# Reshaping a nanobody against a Marinobacter DUF2384 protein

The starting design was a 118-residue nanobody that lay against a largely helical surface, with all three of its binding loops, CDR1 to CDR3, taking part. Its target was a DUF2384 domain-containing protein from Marinobacter sp. NP-4(2019), possibly just one domain of it. Every structure and outcome here was computed, and none was confirmed by experiment.

The target: MEGKRVSMKFSGIWRPSNMGNETLSDRISMAGELGLEESELTGAYDAAHLTNEDLEALRSVLAKNMGGDRENMAHWLRTENSQLGAAPLDLVKTHEGFESVVACLERILNR

The starting nanobody: EVQLVESGGGLVQPGGSLRLSCAASGYTFSIRVEGWYRQAPGKGREFVAAINSGGSTEYADSVKGRFTISRDNSKNTVYLQMNSLRAEDTAVYYCAAALGWSFPPQYWGQGTQVTVSS

A model of the two together, with the target as the first chain:
């Protein structure tokens, strides 16, 4: 049962998620940094409850891969990826999917 | 390959101090929440402290005011300064890394023993 990820704190709740209530303006700005429309991130915000801090971490790793070119970053995010089995934008609708997207980018960086 | 390597553990008297270090490699350290957990004999692993990429910190109530977490992104290293140590702080201390405050730790170190005893 246990030991592996047993405690409520151990399951990744370091603090309540109430710190992540971004305004629409904040969401539009974050989407722009990724080359996206805000509507393309509603699942990340509303289903996965990701914060702009989480999405900035994604942007940072993307930029390392793609030189900060927003058009290339947005294209990668929108495009079904055979390593992931889905488009990254579909995966970031869950925490597990978000972790997979970041891990994928990190493997590319280490190649 | 991901590595988290703890150091700085040891035997210390009650009231003493220790500084733990955790050197990380194989992942993007600068974007992670880095933290410390501990496990005493016969108990579950419990949260001690964590620090995010921007320097914001969280502490377990039992260590607030005595322990200080810090990070040095240029060295991919997270530190735990432990002051006013007590017998109940005796445990194996583990370094851990997570993508964000709402994520479970992805990576774990092997642990370093801290023993507080007369």
């Amino acid at each position: 049962m246990e030991g592996k990820r047993v405690s409520m704190k151990f399951s990744g709740i370091w603090r309540p998620s109430n710190m992540g209530n971004e305004t629409l303006s904040d969401r539009i700005s974050m989407a722009g940094e990724l080359g996206l429309e805000e509507s393309e991130l509603t699942g990340a915000y509303d289903a996965a409850h990701l914060t702009n801090e989480d999405l900035e971490a994604l942007r940072s790793v993307l930029a390392k891969n793609m030189g900060g070119d927003r058009e290339n970053m947005a294209h990668w995010l929108r495009t079904e990826n055979s390593q992931l089995g889905a488009a990254p934008l579909d995966l970031v609708k869950t925490h597990e999917g978000f972790e997979s997207v970041v891990a994928c980018l990190e493997r590319i960086l280490n190649r | 390959e991901v590595q988290l390597v703890e150091s700085g553990g040891g035997l210390v008297q009650p009231g003493g101090s220790l500084r733990l270090s955790c050197a990380a490699s194989g992942y993007t350290f600068s974007i992670r929440v880095e933290g410390w957990y501990r496990q005493a004999p016969g108990k579950g692993r419990e949260f001690v402290a964590a620090i995010n990429s921007g320097g914001s910190t969280e502490y377990a109530d039992s260590v607030k005011g005595r322990f200080t977490i810090s990070r040095d992104n240029s060295k991919n290293t997270v530190y735990l300064q432990m002051n006013s140590l007590r017998a109940e702080d005796t445990a194996v201390y583990y370094c851990a890394a997570a993508l964000g405050w709402s994520f479970p730790p992805q990576y774990w170190g092997q642990g370093t023993q801290v023993t507080v005893s007369s």

We number straight along each chain, without an antibody scheme. In CDR1, Thr28 hydrogen-bonded to the target's Glu106, Arg32 formed a salt bridge with that same glutamate, and Ile31 rested on the target's Ala57. In CDR2, Asn52 hydrogen-bonded to the target's Glu53, and Glu58 paired with its Arg15.

CDR3 supplied the hydrophobic bulk. Leu99 and Phe103 covered the target's Leu50, His95, Phe98, Glu99 and Val102 between them, while Trp101 lay against its Trp14 and Arg15 and made a backbone hydrogen bond to Trp14.

Each round made one or more swaps in the template, meaning the best nanobody so far, and was compared with it.

## Proline 104 to leucine

Under this swap, predicted affinity for the target went down sharply. Pro104, in CDR3, had only grazed the target's Ser11, Gly12 and Glu99, and the leucine variant could not be placed reliably. Such light contacts hardly explain the loss, though a bulky side chain may have been awkward here.

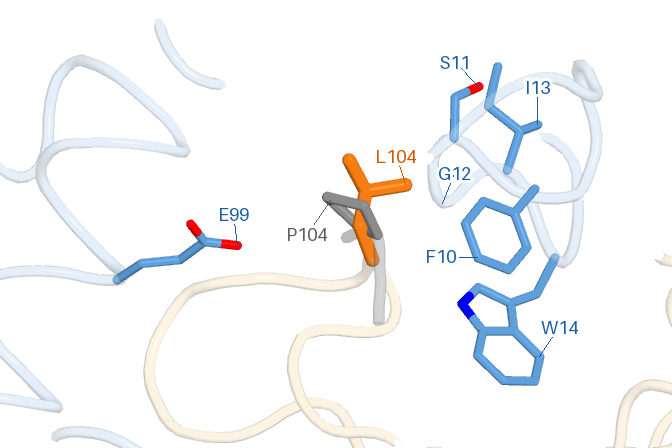
Proline 104 (gray) to leucine (orange), laid onto the template's pose near the target's Ser11, Gly12 and Glu99 (blue). These views use one predicted model apiece and draw its polar contacts as dashes; the text follows the consensus of the predictions, so the two can differ.

## Phenylalanine 103 to tryptophan

Seemingly, the tryptophan variant's predicted affinity was far lower than the template's. Phe103 had nestled among the target's Leu50, His95, Phe98 and Glu99, and no dependable binding arrangement emerged after the swap. The larger double ring plausibly outgrew a space that suited a single ring.

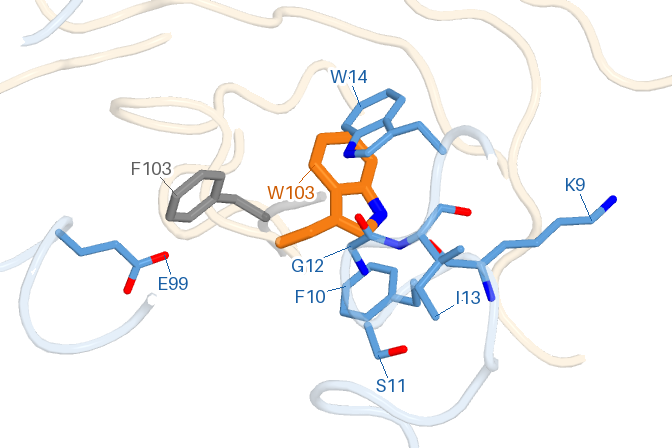
Phenylalanine 103 to tryptophan, laid onto the template's pose, with the target's Phe10, Trp14 and Glu99.

## Glycine 26 to alanine, valine 33 to histidine, serine 53 to leucine

To sum up these three swaps, predicted binding headed steeply downward. Gly26 had brushed the target's Asn110, Ser53 had brushed its Glu53, and Val33 had no steady partner. The variant's position was uncertain, and neither the old contacts nor the combined result singled out a cause.

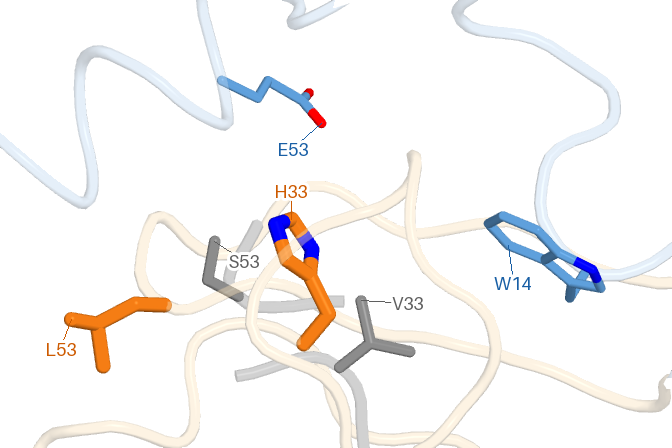
Valine 33 to histidine and serine 53 to leucine, with the target's Trp14 and Glu53.

## Glycine 100 to isoleucine

The isoleucine variant was expected to bind much less tightly than the template. Gly100, in CDR3, had sat just within reach of the target's Asp54. The new complex was too uncertain to read, but a branched, greasy side chain would offer a carboxylate nothing and might cut it off from water.

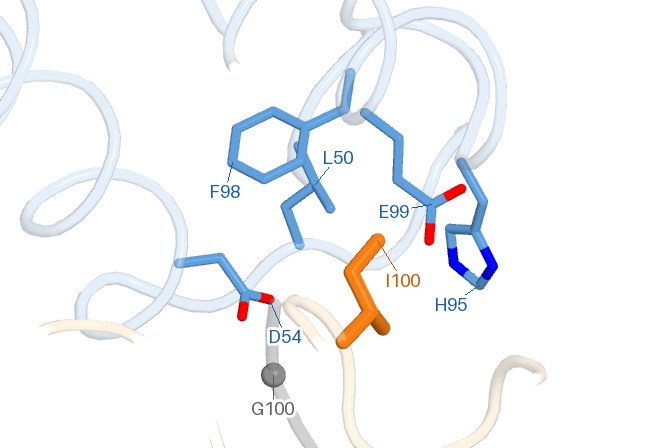
Glycine 100 to isoleucine, with the target's Leu50, Asp54 and Phe98.

## Glycine 35 to aspartate

Now, when it came to this swap, modelled binding got much worse. Gly35, at the end of CDR1, had no lasting contact with the target, and the variant found no convincing seat. The contacts leave this unexplained, although a charge at the loop's base could have disturbed the nanobody itself.

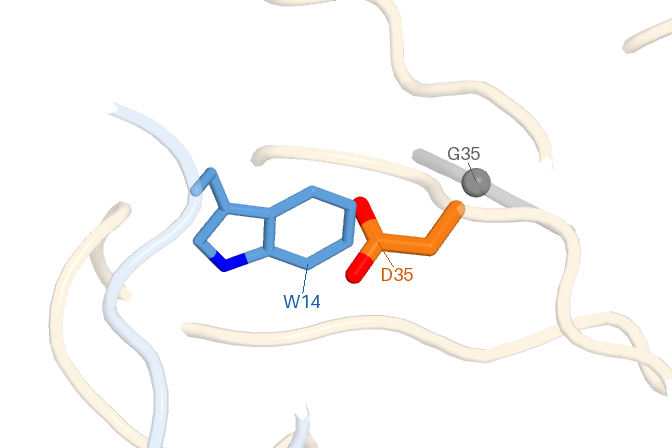
Glycine 35 to aspartate, laid onto the template's pose, with the target's Trp14.

## Valine 33 to threonine, glycine 35 to lysine, serine 102 to aspartate

Under these swaps, computed affinity fell a long way. Val33 and Gly35 had no steady partners, and Ser102 had only skimmed the target's Trp14 and His95. No trustworthy complex resulted. A charge at position 35 had again accompanied a loss, but either companion swap could also have been responsible.

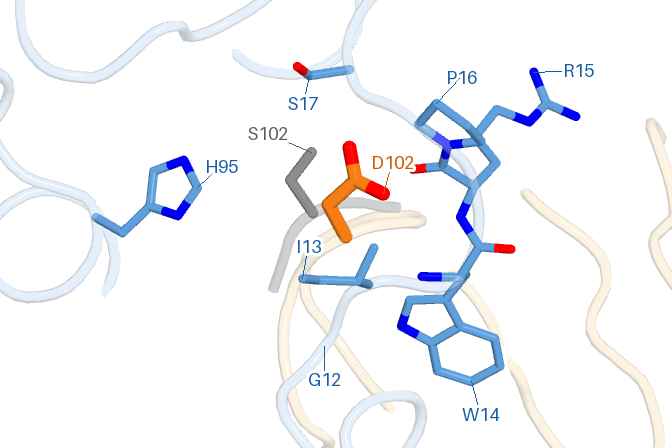
Serine 102 to aspartate, laid onto the template's pose, near the target's Trp14, Arg15 and His95.

## Glycine 26 to glutamate, tyrosine 27 to tryptophan, serine 102 to asparagine

This variant's predicted affinity appeared far lower than the template's. All three original residues had been marginal, with Gly26 near the target's Asn110, Tyr27 near its Glu106, and Ser102 near its Trp14 and His95. The variant could not be positioned with assurance, and those faint contacts do not tell us why.

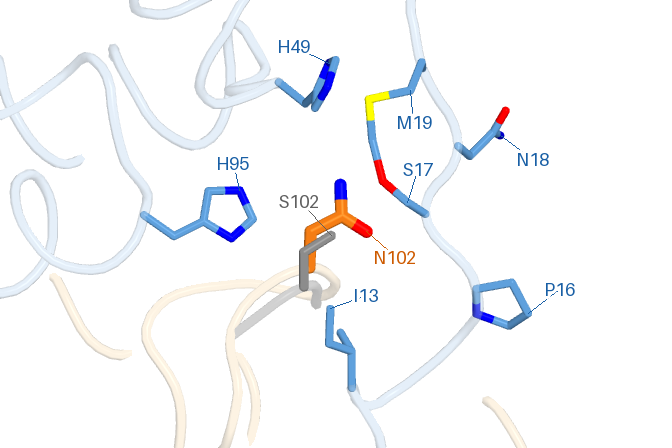
Serine 102 to asparagine, with the target's Met19, His49 and His95.

## Isoleucine 31 to tyrosine, arginine 32 to proline, leucine 99 to isoleucine

In short, the predicted direction for binding was sharply downward. These swaps altered Ile31's fit against the target's Ala57, Arg32's salt bridge to Glu106, and Leu99's seat on Phe98, Glu99 and Val102. No reliable arrangement replaced them. Proline cannot form that salt bridge, but this round could not apportion the loss.

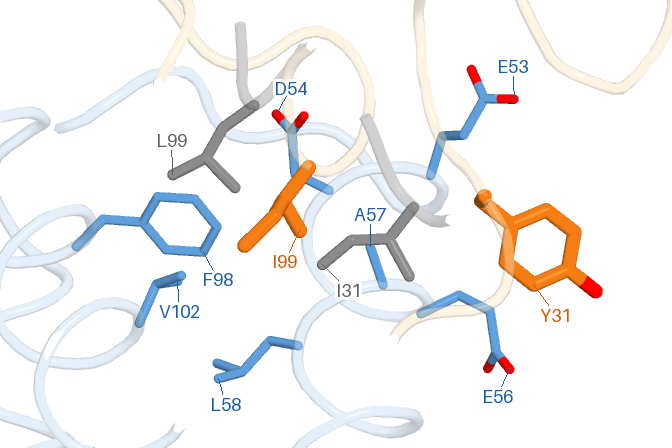
Leucine 99 to isoleucine and isoleucine 31 to tyrosine, with the target's Ala57, Phe98 and Val102.

## Alanine 50 to leucine, alanine 98 to serine, proline 104 to glycine

This variant was predicted to bind far less tightly than the template. Neither alanine had touched the target consistently, and Pro104 had met it only lightly. The resulting complex was doubtful. Extra bulk in CDR2, extra polarity at the base of CDR3 and a floppier backbone were all possible causes.

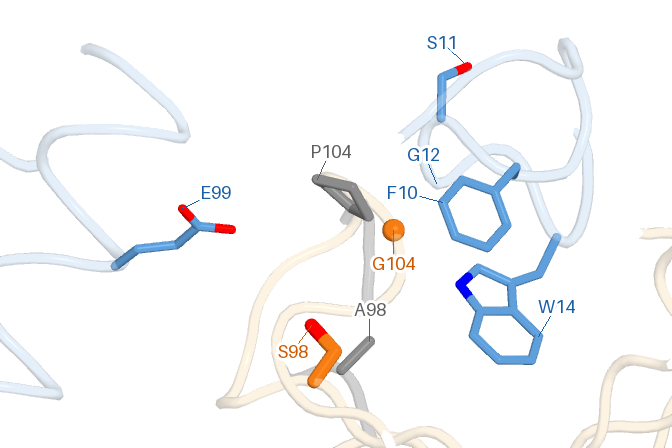
Proline 104 to glycine and alanine 98 to serine, laid onto the template's pose, near the target's Phe10, Ser11 and Glu99.

## Proline 104 to threonine

As for threonine, modelled binding got much worse. The proline's glancing contacts with the target's Ser11, Gly12 and Glu99 gave way to no settled arrangement. With leucine also faring badly alone, the proline may have been helping to shape CDR3 in this template.

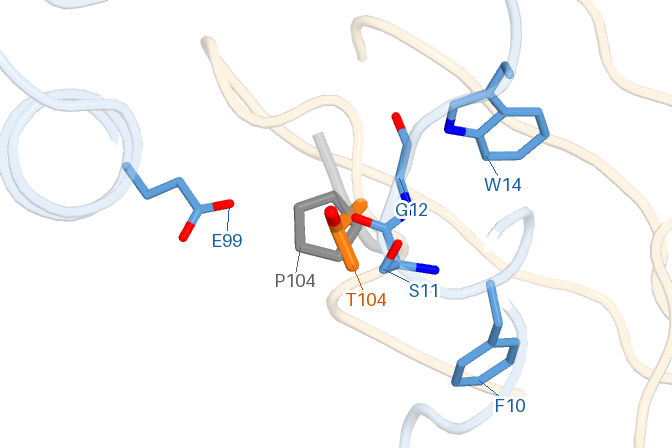
Proline 104 to threonine, laid onto the template's pose, near the target's Ser11, Gly12 and Glu99.

## Serine 56 to alanine

Under this swap, predicted affinity dropped steeply. Ser56, in CDR2, had only just reached the target's Arg15, yet without its hydroxyl the nanobody could not be placed dependably. The contacts do not account for so large an effect.

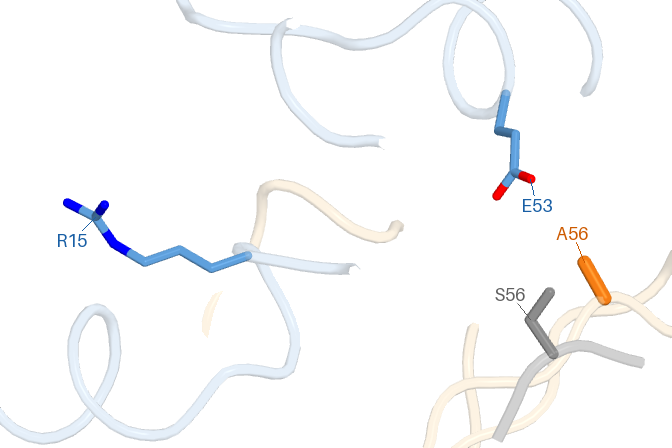
Serine 56 to alanine, with the target's Arg15 and Glu53.

## Leucine 99 to lysine

Seemingly, the lysine variant's computed affinity was far below the template's. Leu99 had lain across the target's Phe98, Glu99 and Val102, and the variant had no clear binding position. Despite the nearby glutamate, this patch probably needed a well-fitted hydrophobic side chain more than a positive charge.

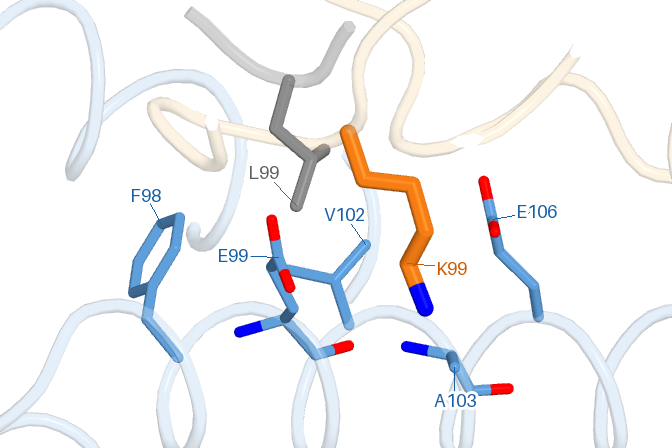
Leucine 99 to lysine, laid onto the template's pose, with the target's Phe98, Glu99 and Val102.

## Asparagine 52 to lysine, serine 102 to histidine, proline 104 to serine

To sum up this trio, predicted binding headed upward, and the variant became the template. Where Asn52 had hydrogen-bonded to the target's Glu53, Lys52 formed a salt bridge. Ser102 had merely skimmed the surface, whereas His102 settled against the target's Met19 and His95 and hydrogen-bonded to Asp54. Ser104 stayed peripheral, brushing the target's Met8 and Glu99.

The nanobody also shifted. Its framework Tyr37 gained a hydrogen bond to the backbone of the target's Phe10, Pro105 came to rest on Phe10, and Phe103 met Asp54. Better pairing with the acidic Glu53 and Asp54 plausibly helped, but no swap could be credited alone. Proline at 104 was evidently dispensable in this combination.

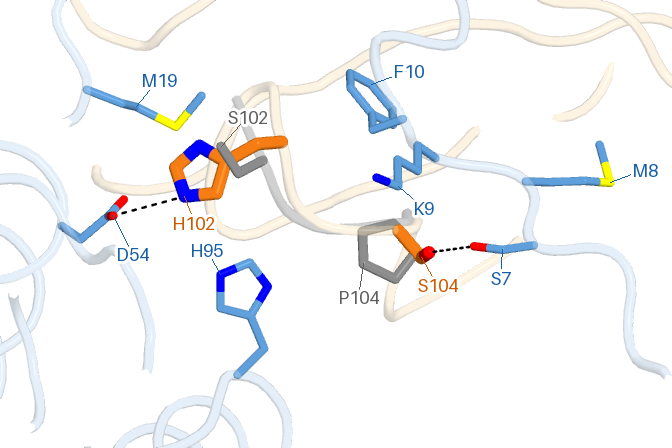
Serine 102 to histidine and proline 104 to serine, with the target's Met8, Met19, Asp54 and His95.

## Leucine 99 to isoleucine

The isoleucine variant was expected to bind much less tightly than the new template. Leu99 had still been resting on the target's Phe98, Glu99 and Val102, and the swap left no credible complex. Isoleucine is just as large and greasy but branches closer to the backbone, so shape seemed to matter too.

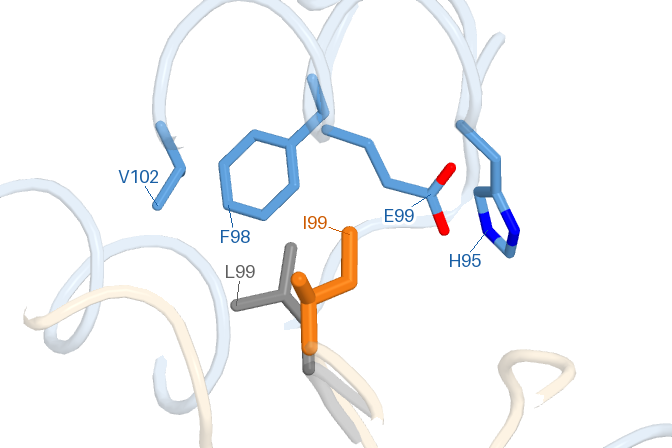
Leucine 99 to isoleucine, laid onto the template's pose, with the target's Phe98, Glu99 and Val102.

## Glycine 100 to asparagine

Now, when it came to asparagine, predicted binding got better, and this swap was carried forward. Gly100 had no steady partner in the template, while Asn100 hydrogen-bonded to the target's Glu53 and Asp54. An amide can donate hydrogen bonds to carboxylates, which isoleucine's side chain cannot. That probably explains the contrast, although isoleucine was tried in the earlier template.

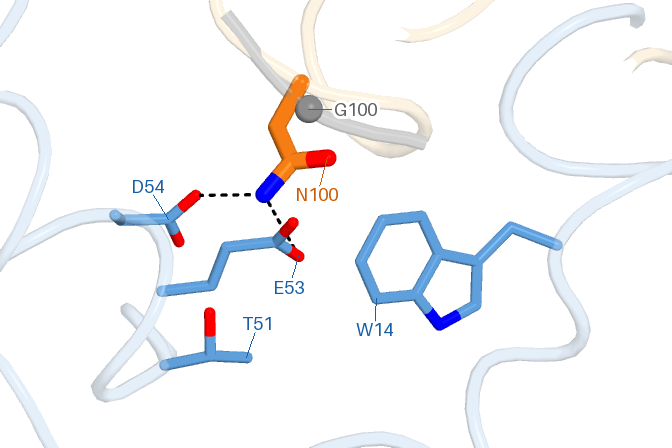
Glycine 100 to asparagine, with the target's Trp14, Thr51, Glu53 and Asp54.

## Tyrosine 27 to valine

Under this swap, modelled affinity went down heavily. Tyr27 had only grazed the target's Glu106 and Asn110, and the valine variant's placement was unreliable. The direct contacts explain little, so perhaps the tyrosine had been supporting the shape of CDR1.

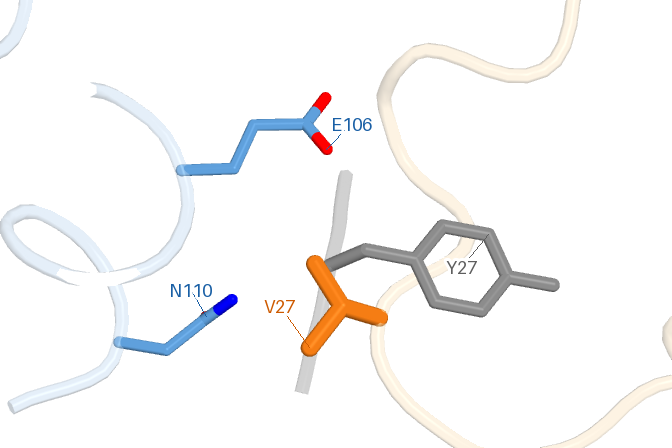
Tyrosine 27 to valine, with the target's Glu106 and Asn110.

## Threonine 28 to glutamine, arginine 32 to tryptophan, serine 104 to asparagine

This variant's predicted affinity appeared far lower than the template's. Thr28 had held the target's Glu106 through backbone and side-chain hydrogen bonds, Arg32 had salt-bridged to it, and Ser104 had brushed Glu99. No dependable complex remained. Losing the grip on Glu106 is a reasonable guess, though the swaps were not separated.

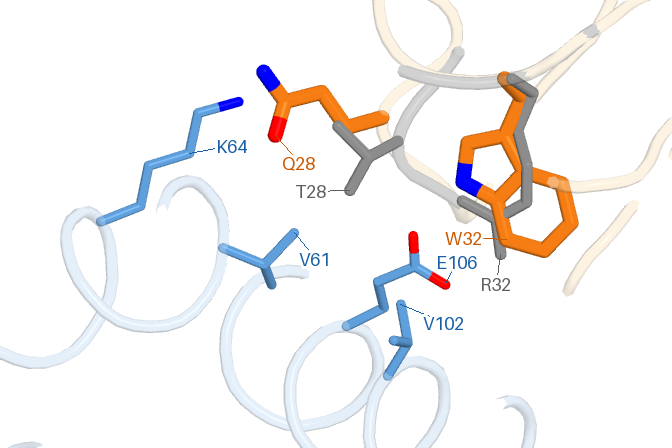
Threonine 28 to glutamine and arginine 32 to tryptophan, laid onto the template's pose, with the target's Lys64, Val102 and Glu106.

## The final design and what this target wants

The best design carried Lys52, Asn100, His102 and Ser104. It was predicted to bind better than the start, with a confidently modelled interface.

Its sequence: EVQLVESGGGLVQPGGSLRLSCAASGYTFSIRVEGWYRQAPGKGREFVAAIKSGGSTEYADSVKGRFTISRDNSKNTVYLQMNSLRAEDTAVYYCAAALNWHFSPQYWGQGTQVTVSS

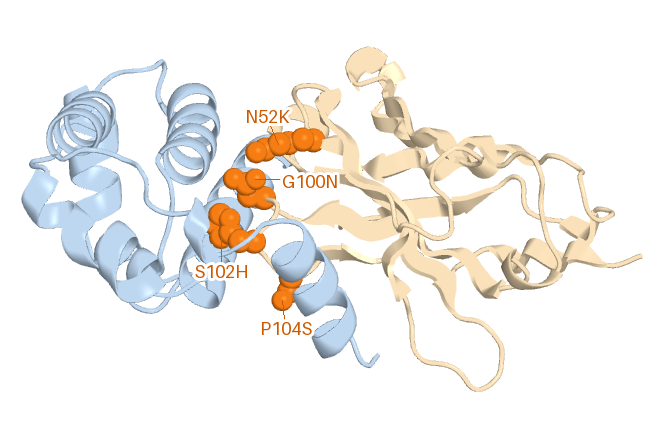
The whole final complex, with the target pale blue, the nanobody pale orange and the side chains changed from the start as orange spheres.

The predictions favored polar partners for the target's acidic residues. Its Glu53 and Asp54 were served by a positive charge at nanobody position 52 and hydrogen bonders at 100 and 102, with Asn100 the only gain isolated by a single swap. Its Glu106 was held by Thr28 and Arg32, which were only ever changed alongside other residues.

They also favored closely fitted hydrophobic side chains: leucine at 99 and phenylalanine at 103 around the target's Phe98, with Ile31 on its Ala57. In the final model, the target's Phe10 was cradled by the nanobody's Val33, Tyr37, Phe47, Ala50, Ala98, Trp101 and Pro105, which suggests keeping that face nonpolar.

The predictions argued against lysine or isoleucine at 99, tryptophan at 103, isoleucine at 100, aspartate at 35, and leucine or threonine at 104. They also favored keeping Tyr27 and, at least in the starting design, Ser56, since even residues at the fringe of this interface proved costly to replace in the models.